# Mutating an antibody Fv against a putative Eubacteriales acetyltransferase

Target, a putative acetyltransferase from Eubacteriales (possibly one domain): MGKGYGRALLQAVVDKLAGMGCRDILLWVLAENERAKRFYEKNGFAESGAYLDDNIGGKALKEVQYVRHVE

Starting Fv, numbered sequentially along each chain: VH: QVQLVQSGGEVKKPGASVKVSCKASGYTLTYGFISWVRQAPGQGLEWMGWIDAFNGRTKYAQKVQGRVSMTIDTHTSTANMELRSLRSDDTAVYYCAKNVVKYSDDGKYAYKGVWGQGTTVTVSS VL: DVVMTQSPLSLPVTLGQPASISCRSSQSLLDSSGDTYLSWFQQRPGQSPRRLIYKVSNRDSGVPDRFSGSGSGTDFTLKISRVEAEDVGVYYCMQRSYSPPTFGGGTKVEIK

The predicted pose of the binder on its target:
Amino acid sequence: MGKGYGRALLQAVVDKLAGMGCRDILLWVLAENERAKRFYEKNGFAESGAYLDDNIGGKALKEVQYVRHVE
Amino acid sequence: QVQLVQSGGEVKKPGASVKVSCKASGYTLTYGFISWVRQAPGQGLEWMGWIDAFNGRTKYAQKVQGRVSMTIDTHTSTANMELRSLRSDDTAVYYCAKNVVKYSDDGKYAYKGVWGQGTTVTVSS
Amino acid sequence: DVVMTQSPLSLPVTLGQPASISCRSSQSLLDSSGDTYLSWFQQRPGQSPRRLIYKVSNRDSGVPDRFSGSGSGTDFTLKISRVEAEDVGVYYCMQRSYSPPTFGGGTKVEIK
């Protein structure tokens, strides 16, 4: 029961954006957030190859760009 | 089929500038890095920089910092690299490259690295 | 900058035999996120480079399964299980775990 809720919400968002004419849907994910990365990968998102490296407060923050193409 | 088609070769004198174009065919440039890599005659590959198609943010190799500009024209799906104050050691083949995500019918995806055909720039007195 | 050292510089091979190309980095390519962005490229004579392998061991779309990548940390290998005539060319490793991206010097594969 609980496993399907996040996927259903994501698919509804993807469908709405596609209906608005968006063909490439982008997300930025913290590189260390493996749970989110696995979730998006299971739902058709892939690393684009682009990333952001920021150094905030003496900590390196890396964000990885994910993309899903729709129709 | 996604292709990157580059502008034709050029012969330049030292001190001039060159602009190499890289037109995407089969899709619009909306995500990922467009990378520029060059190869001097008989030499290996050298990274020059990238531009993020999403937001136009760039990063340049230190060797060319201050002499290079990379831009994207989303209307024409074209990436451009301009190299100024040319020297003889800028003689090389210049390539653009991009990672493309290919989707299959079952929702799976695969990656394809796509390279332009190369643009020869010759700098001579 | 991360230095990428390839060996051998030249690799003469017999058709149908395996080939192995080594790439070593000056520091571990395992980044702070737990990823290793190590790629292999093939450049046939007179052609632009073609990516074969990304993230150490994953084949690019359309790359034959006779190509495989392996390794971790600082040591990486590209293997060709059975060399074909079309495999002649120069092979490059490249890392983008750390800025700036850097290439190895290349390994020339040629048929004996």

All structures and binding effects described here were computed, and none was measured.

## The heavy loops and their light-chain neighbours

The first variant, heavy R57F + Y111R, had weaker predicted binding than the starting design, which remained the baseline. Heavy Arg57 had rested against target Leu52, while heavy Tyr111 had covered target Ala46 and Glu47 and hydrogen-bonded to the Glu47 backbone. Arginine might seem a natural partner for that glutamate, but the variant could not be placed reliably on the target, so its contacts were unknown.

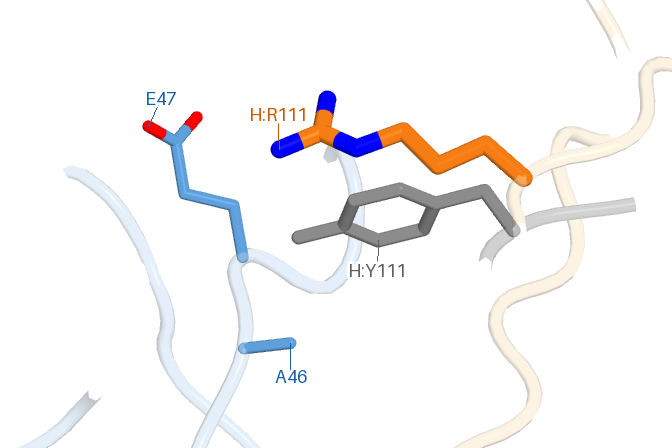
Heavy Y111R beside target Ala46 and Glu47, with the old side chain gray, the new one orange and target residues blue. In every panel, a dashed line is a polar contact in that particular model; the text goes by what most predictions agree on, which may be fewer bonds.

Heavy F33I + N99A with light Y37N also weakened predicted binding. Heavy Phe33 had lain on target Ala50 and Tyr51, heavy Asn99 had hydrogen-bonded to the target Ser48 backbone, and light Tyr37 to target Glu47. No dependable complex emerged, perhaps because shrinking all three side chains removed too much support along one stretch of the target.

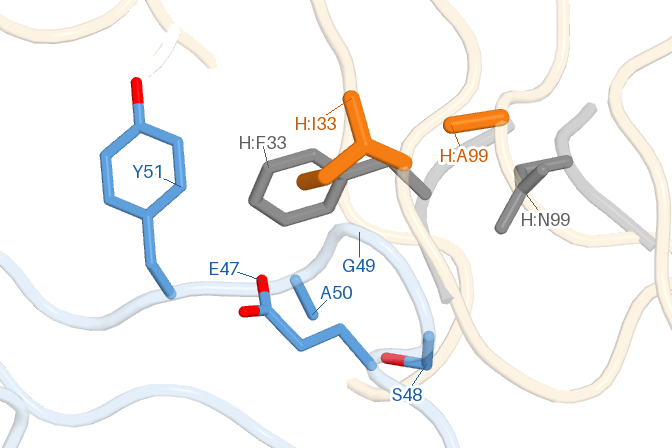
Heavy F33I and N99A beside target residues Glu47 through Tyr51.

With heavy D52L, predicted binding was stronger, and this became the baseline. The aspartate had only grazed target Trp28, Ala50 and Gln65, whereas leucine packed against Trp28. A hydrocarbon side chain probably suited the indole better than a carboxylate, which is costly to strip of water. Elsewhere, light Ser32 gained a hydrogen bond to target Glu32 and light Arg96 settled against target Tyr51, though heavy Tyr31 left target Leu26.

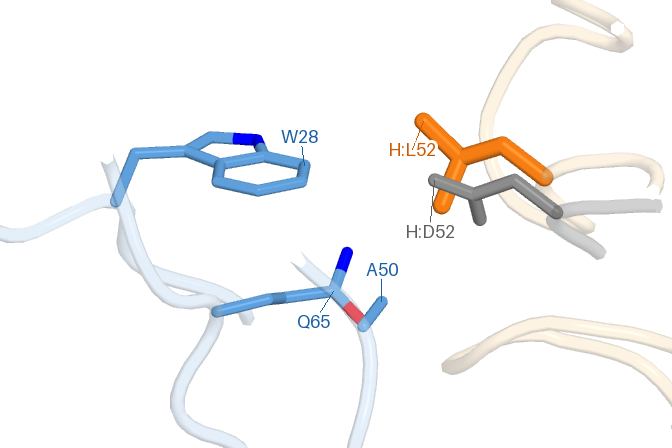
Heavy D52L with target Trp28, Ala50 and Gln65.

Heavy Y31V with light R96L made predicted binding far weaker. Heavy Val31 kept target Asp24 and Val67 and reached Leu26, but lacked the tyrosine's contact with Ser48. Light Leu96 still lay against target Tyr51 and made a backbone hydrogen bond to it. The damage may have been indirect, since heavy Thr30 lost its hydrogen bond to target Asp24 and heavy Asn99 its bond to the target Ser48 backbone.

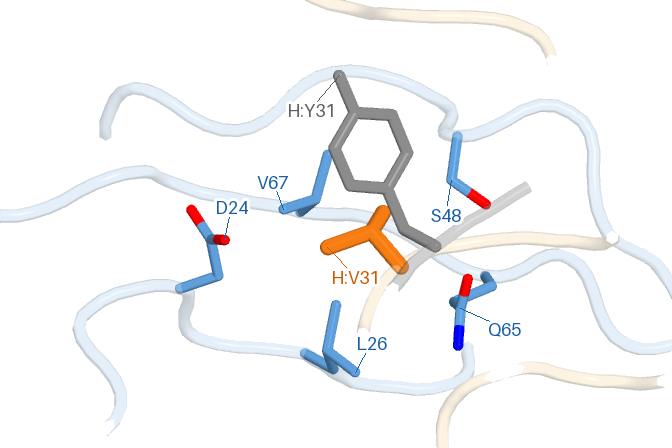
Heavy Y31V among target Asp24, Leu26, Ser48, Gln65 and Val67.

Combining heavy F54Y with light S33T + S99H left predicted binding about the same, so the baseline stood. Heavy Tyr54 kept the phenylalanine's contact with target Leu26 and added packing and a hydrogen bond to Trp28. Light Thr33 sat on target Ala31 and Glu32 as serine had, and light His99 found no steady partner. Meanwhile, light Ser32 lost its bond to target Glu32, and light Lys55 its salt bridge to target Glu47.

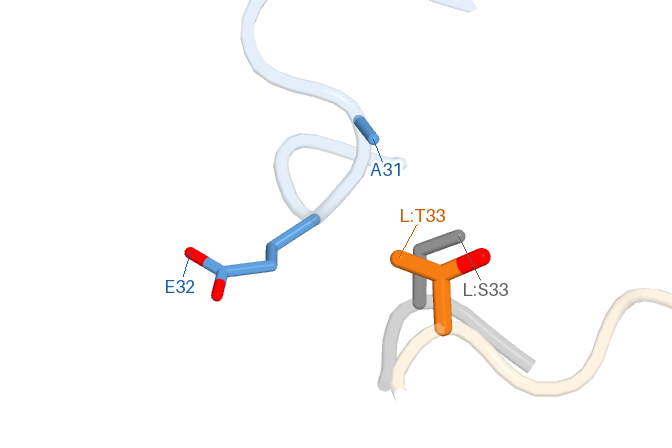
Light S33T next to target Ala31 and Glu32.

Predicted binding weakened with heavy Y103P and light R96W. Heavy Tyr103 had hydrogen-bonded to the target Val67 backbone and leaned on His69, but proline, which has no hydrogen to donate, only brushed His69. Light Trp96 covered target Gly49 as well as Tyr51, yet the added surface did not rescue the pair.

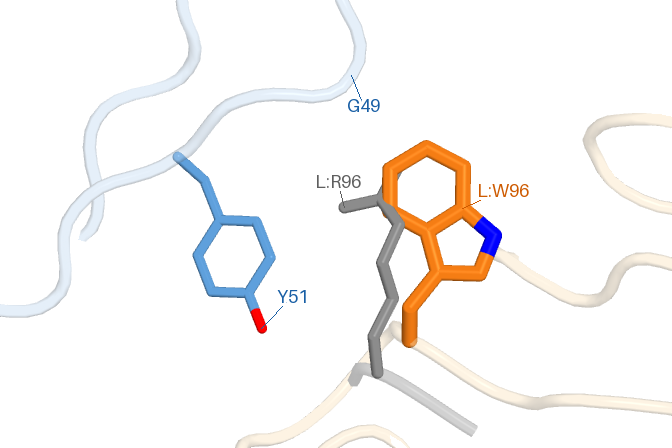
Light R96W beside target Gly49 and Tyr51.

Heavy T30H together with light R96Y gave much weaker predicted binding. Heavy Thr30 had both touched and hydrogen-bonded to target Asp24, and light Arg96 had lain against target Tyr51. Both were exchanged for rings, which may have fitted poorly, but no trustworthy pose was available to show which mattered.

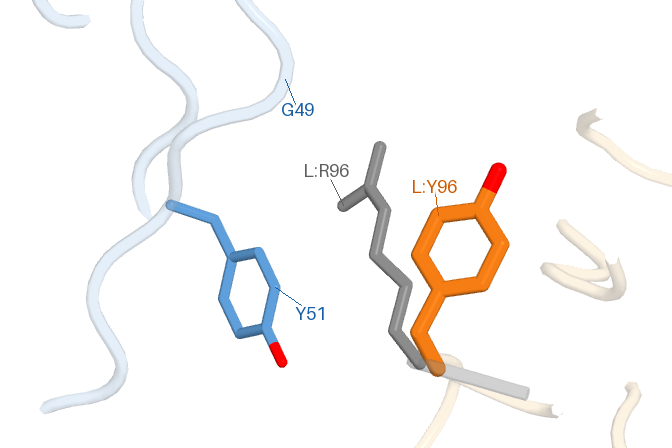
Light R96Y near target Gly49 and Tyr51, with the variant overlaid on the baseline pose.

For heavy F54L + V101H + Y109T, predicted binding came out weaker. Heavy Leu54 contacted target Trp28 in place of Leu26. Heavy His101 reached much further than valine, hydrogen-bonding to the backbones of target Gly44 and Val67 and packing on Ala46, Val67 and Arg68. However, heavy Thr109 gave up the tyrosine's hold on target Ala46, heavy Tyr111 left Ala46 too, and the bond from heavy Asn99 to target Ser48 disappeared. The new contacts seemed to come at the expense of established ones.

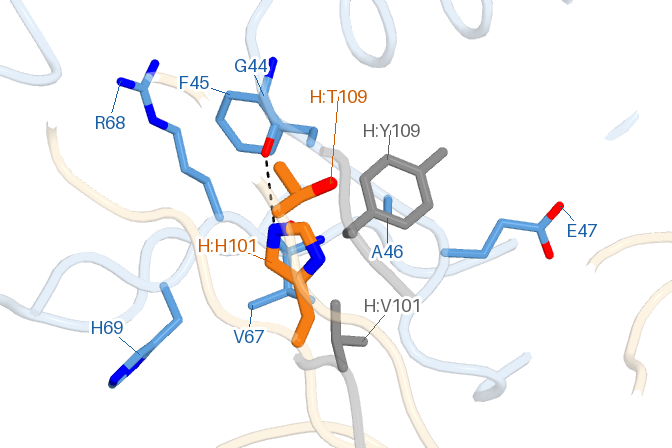
Heavy V101H and Y109T with target Gly44 through Glu47 and Val67 through His69.

Heavy Y31N + F33Y with light S33Y weakened predicted binding sharply and produced no reliable pose. Asparagine removed the heavy Tyr31 ring from target Asp24, Ser48 and Val67. The other mutations added a hydroxyl where heavy Phe33 had met target Ala50 and Tyr51, and a large ring where light Ser33 had met target Ala31 and Glu32. Lost packing and crowding were both plausible causes.

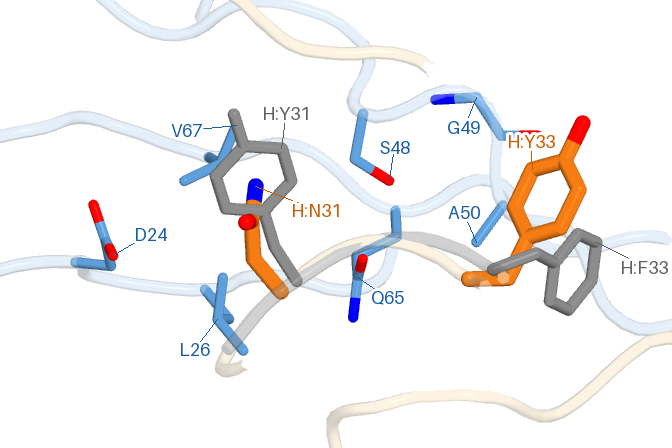
Heavy Y31N and F33Y, overlaid on the baseline pose, near target Asp24, Leu26, Ser48, Ala50 and Val67.

On its own, heavy F54Y left predicted binding essentially unchanged and was not kept. The ring again stayed on target Leu26 while adding packing and a hydrogen bond to Trp28. A new hydrogen bond often only replaces one to water, which may explain the lack of benefit.

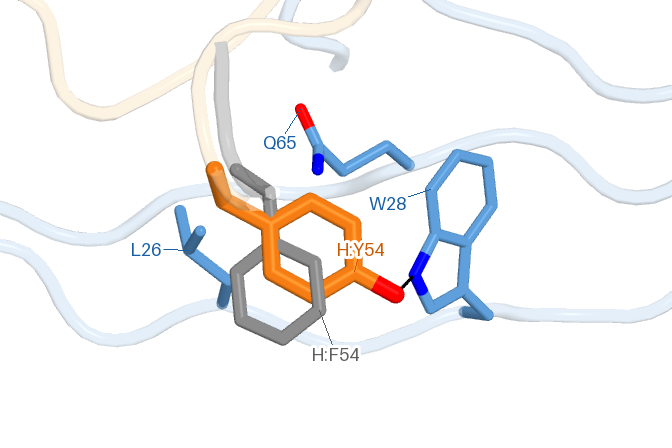
Heavy F54Y with target Leu26, Trp28 and Gln65.

## The light loops and the target surface around Glu47 and Tyr51

Light R96P alone made predicted binding far weaker. Arginine had packed against target Tyr51, and with proline no credible complex formed. Proline shortens the side chain and constrains the backbone, so it may have distorted light CDR3. Leucine, tryptophan and tyrosine here had also appeared in variants with weaker predicted binding, but only proline was tested in isolation.

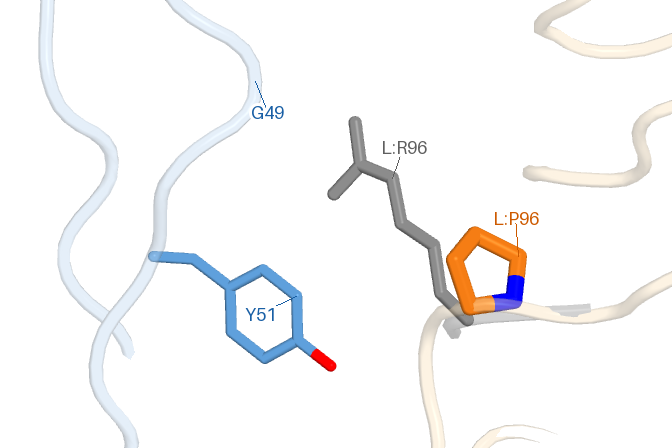
Light R96P near target Gly49 and Tyr51, with the variant overlaid on the baseline pose.

A large drop in predicted binding followed heavy Y31R with light S32T + K55W. Light Ser32 had hydrogen-bonded to target Glu32, and light Lys55 had formed a salt bridge with target Glu47 that tryptophan could not make. Heavy Arg31 might have paired with target Asp24, but the pose was too uncertain to tell. Every replacement of heavy Tyr31 had fared very poorly, suggesting that its ring mattered, although other mutations always accompanied it.

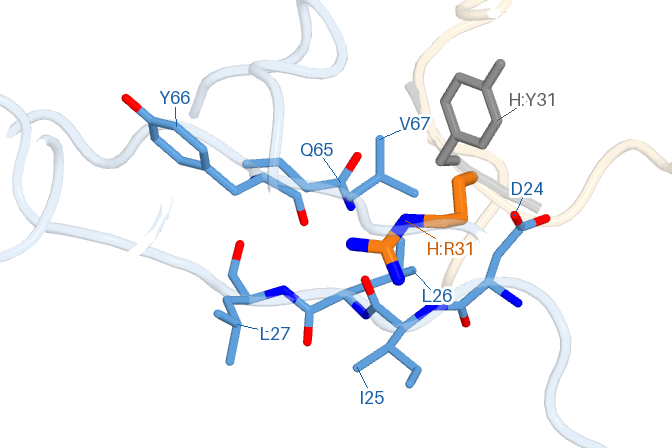
Heavy Y31R, overlaid on the baseline pose, beside target Asp24 through Leu27 and Gln65 through Val67.

Heavy Y103R with light D35Y + P101F strengthened predicted binding, and all three entered the baseline. Light Asp35 had formed a salt bridge with target Lys37, but close to the like charges of Glu34 and Glu47. Tyrosine removed that repulsion, hydrogen-bonded to Lys37 and Glu47, and packed on Ala31, Glu47 and Val64. Heavy Arg103 lost the tyrosine's contacts and only skimmed target Gly44, while light Phe101 just reached target Tyr51. The contacts pointed to light Tyr35 as the likeliest contributor, but no variant isolated it.

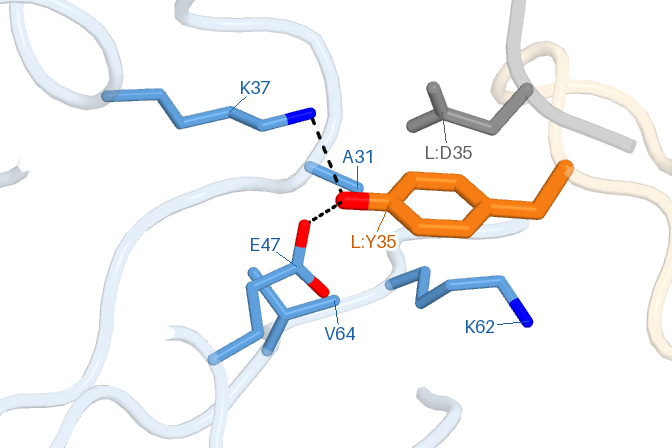
Light D35Y among target Ala31, Lys37, Glu47, Lys62 and Val64.

Light Y37R made little difference to predicted binding and was dropped. In this baseline the tyrosine lay against target Tyr51, and arginine did likewise, presumably because its long chain and flat tip could stand in for a ring.

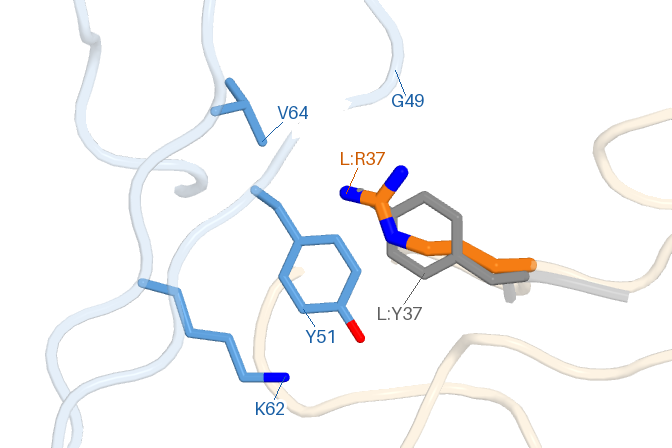
Light Y37R with target Gly49, Tyr51, Lys62 and Val64.

Predicted binding also held level with light S33G, so serine stayed. It had been touching target Lys62, whereas glycine hardly reached Lys62 or Ala31. Light Asp31 and Tyr37 picked up packing against that lysine, possibly covering the loss.

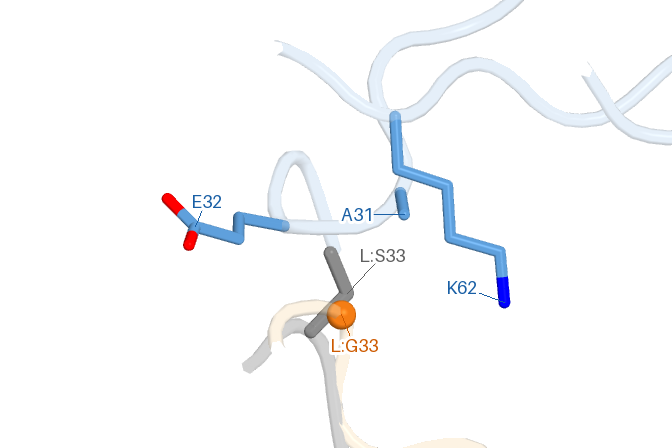
Light S33G near target Ala31, Glu32 and Lys62.

## Heavy CDR1, CDR2 and CDR3 along the target's strands

Heavy T30I with light F101L left predicted binding much weaker. Heavy Ile30 still touched target Asp24, but had no hydroxyl for the hydrogen bond, leaving a nonpolar group against a carboxylate. Light Leu101 grazed target Tyr51 much as phenylalanine had. Light Tyr35 also lost its contact with target Ala31 and its hydrogen bond to Glu47, so the cost could not be pinned on heavy Ile30 alone.

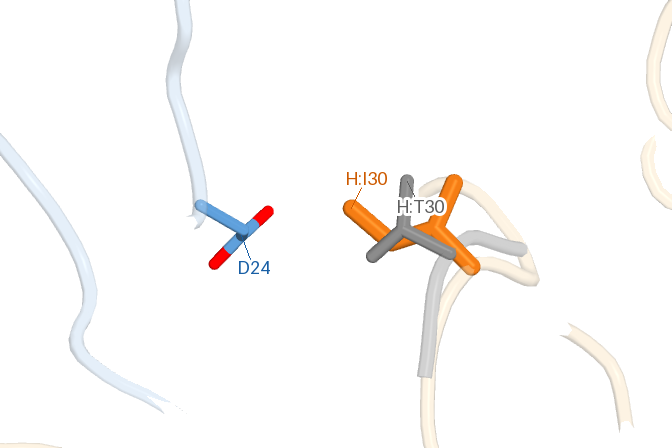
Heavy T30I beside target Asp24.

Predicted binding grew stronger with heavy F54N + R103W, which became the baseline. Heavy Asn54 kept contact with target Leu26 and added a hydrogen bond to Gln65. Where heavy Arg103 had scarcely met the target, tryptophan spread across Gly44, Phe45, Ala46, Val67, Arg68 and His69. Its broad ring probably suited this patch, although heavy Val101 and Tyr31 gave up some packing and the two mutations were not separated.

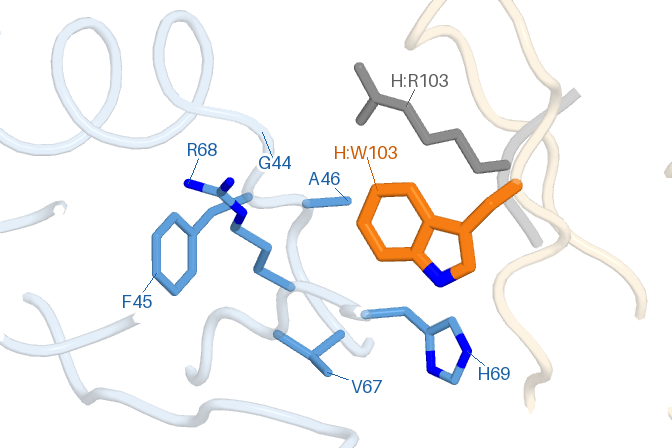
Heavy R103W against target Gly44, Phe45, Ala46, Val67, Arg68 and His69.

Heavy Y109I + Y111K brought no real change in predicted binding and was not carried forward. Heavy Ile109 preserved the contact with target Ala46, and heavy Lys111 kept the hydrogen bond to the target Glu47 backbone without the ring's packing. Heavy Trp103 traded packing on target Gly44 and Ala46 for a bond to the Gly44 backbone. Neither tyrosine ring appeared essential in this setting.

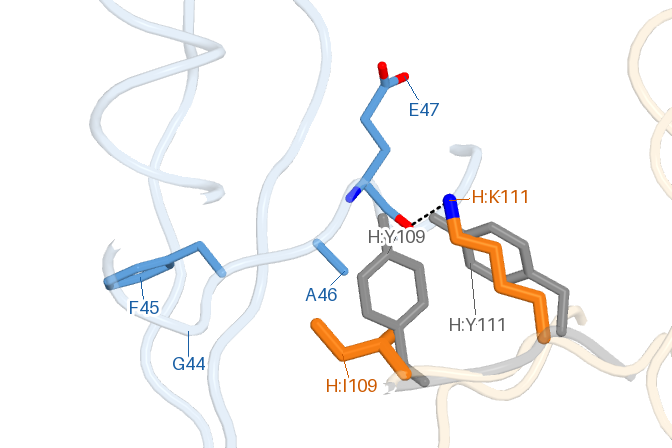
Heavy Y109I and Y111K beside target Gly44 through Glu47.

## What this target wants from a binder

The best design carried heavy D52L + F54N + Y103W and light D35Y + P101F. Its modelled interface was confident, and its predicted binding was far stronger than at the start.

Final Fv: VH: QVQLVQSGGEVKKPGASVKVSCKASGYTLTYGFISWVRQAPGQGLEWMGWILANNGRTKYAQKVQGRVSMTIDTHTSTANMELRSLRSDDTAVYYCAKNVVKWSDDGKYAYKGVWGQGTTVTVSS VL: DVVMTQSPLSLPVTLGQPASISCRSSQSLLDSSGYTYLSWFQQRPGQSPRRLIYKVSNRDSGVPDRFSGSGSGTDFTLKISRVEAEDVGVYYCMQRSYSPFTFGGGTKVEIK

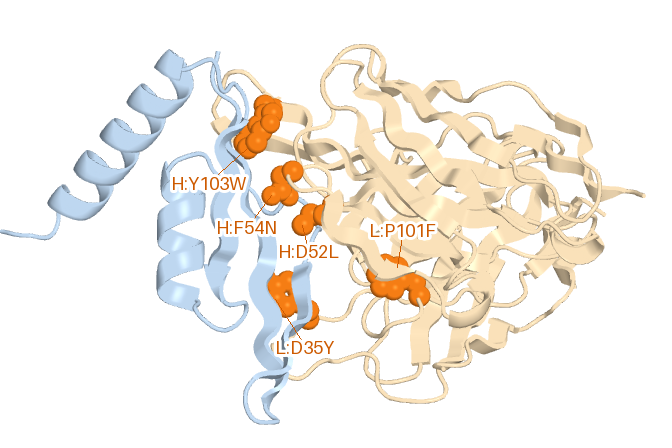
The whole final complex, with the target pale blue, the binder pale orange and side chains that differ from the start as orange spheres.

The predictions favored a hydrophobic side chain at heavy 52 against target Trp28, the only gain traced to a single mutation. In combinations, they favored a broad aromatic at heavy 103 over target Gly44 to Ala46 and Val67 to His69, a small amide at heavy 54 near target Gln65, and a neutral, hydrogen-bonding ring at light 35 between target Lys37 and Glu47.

They also favored keeping the heavy Thr30 hydroxyl at target Asp24, the heavy Tyr31 ring over target Leu26, Ser48 and Val67, and heavy Phe33 on target Ala50 and Tyr51. The same went for heavy Asn99 at the target Ser48 backbone and light Arg96, which finally hydrogen-bonded to the backbones of target Gly49 and Tyr51. Most of this evidence came from combined mutations.

There was more freedom at light 33 among small residues, at light 37 with tyrosine or arginine, and at heavy 109 and 111 when the target Ala46 contact and Glu47 backbone bond survived. The predictions argued against proline at light 96 and, less directly, against carboxylates beside target Trp28 or Glu47 and against adding contacts at the expense of the hydrogen bonds to target Asp24 and Ser48.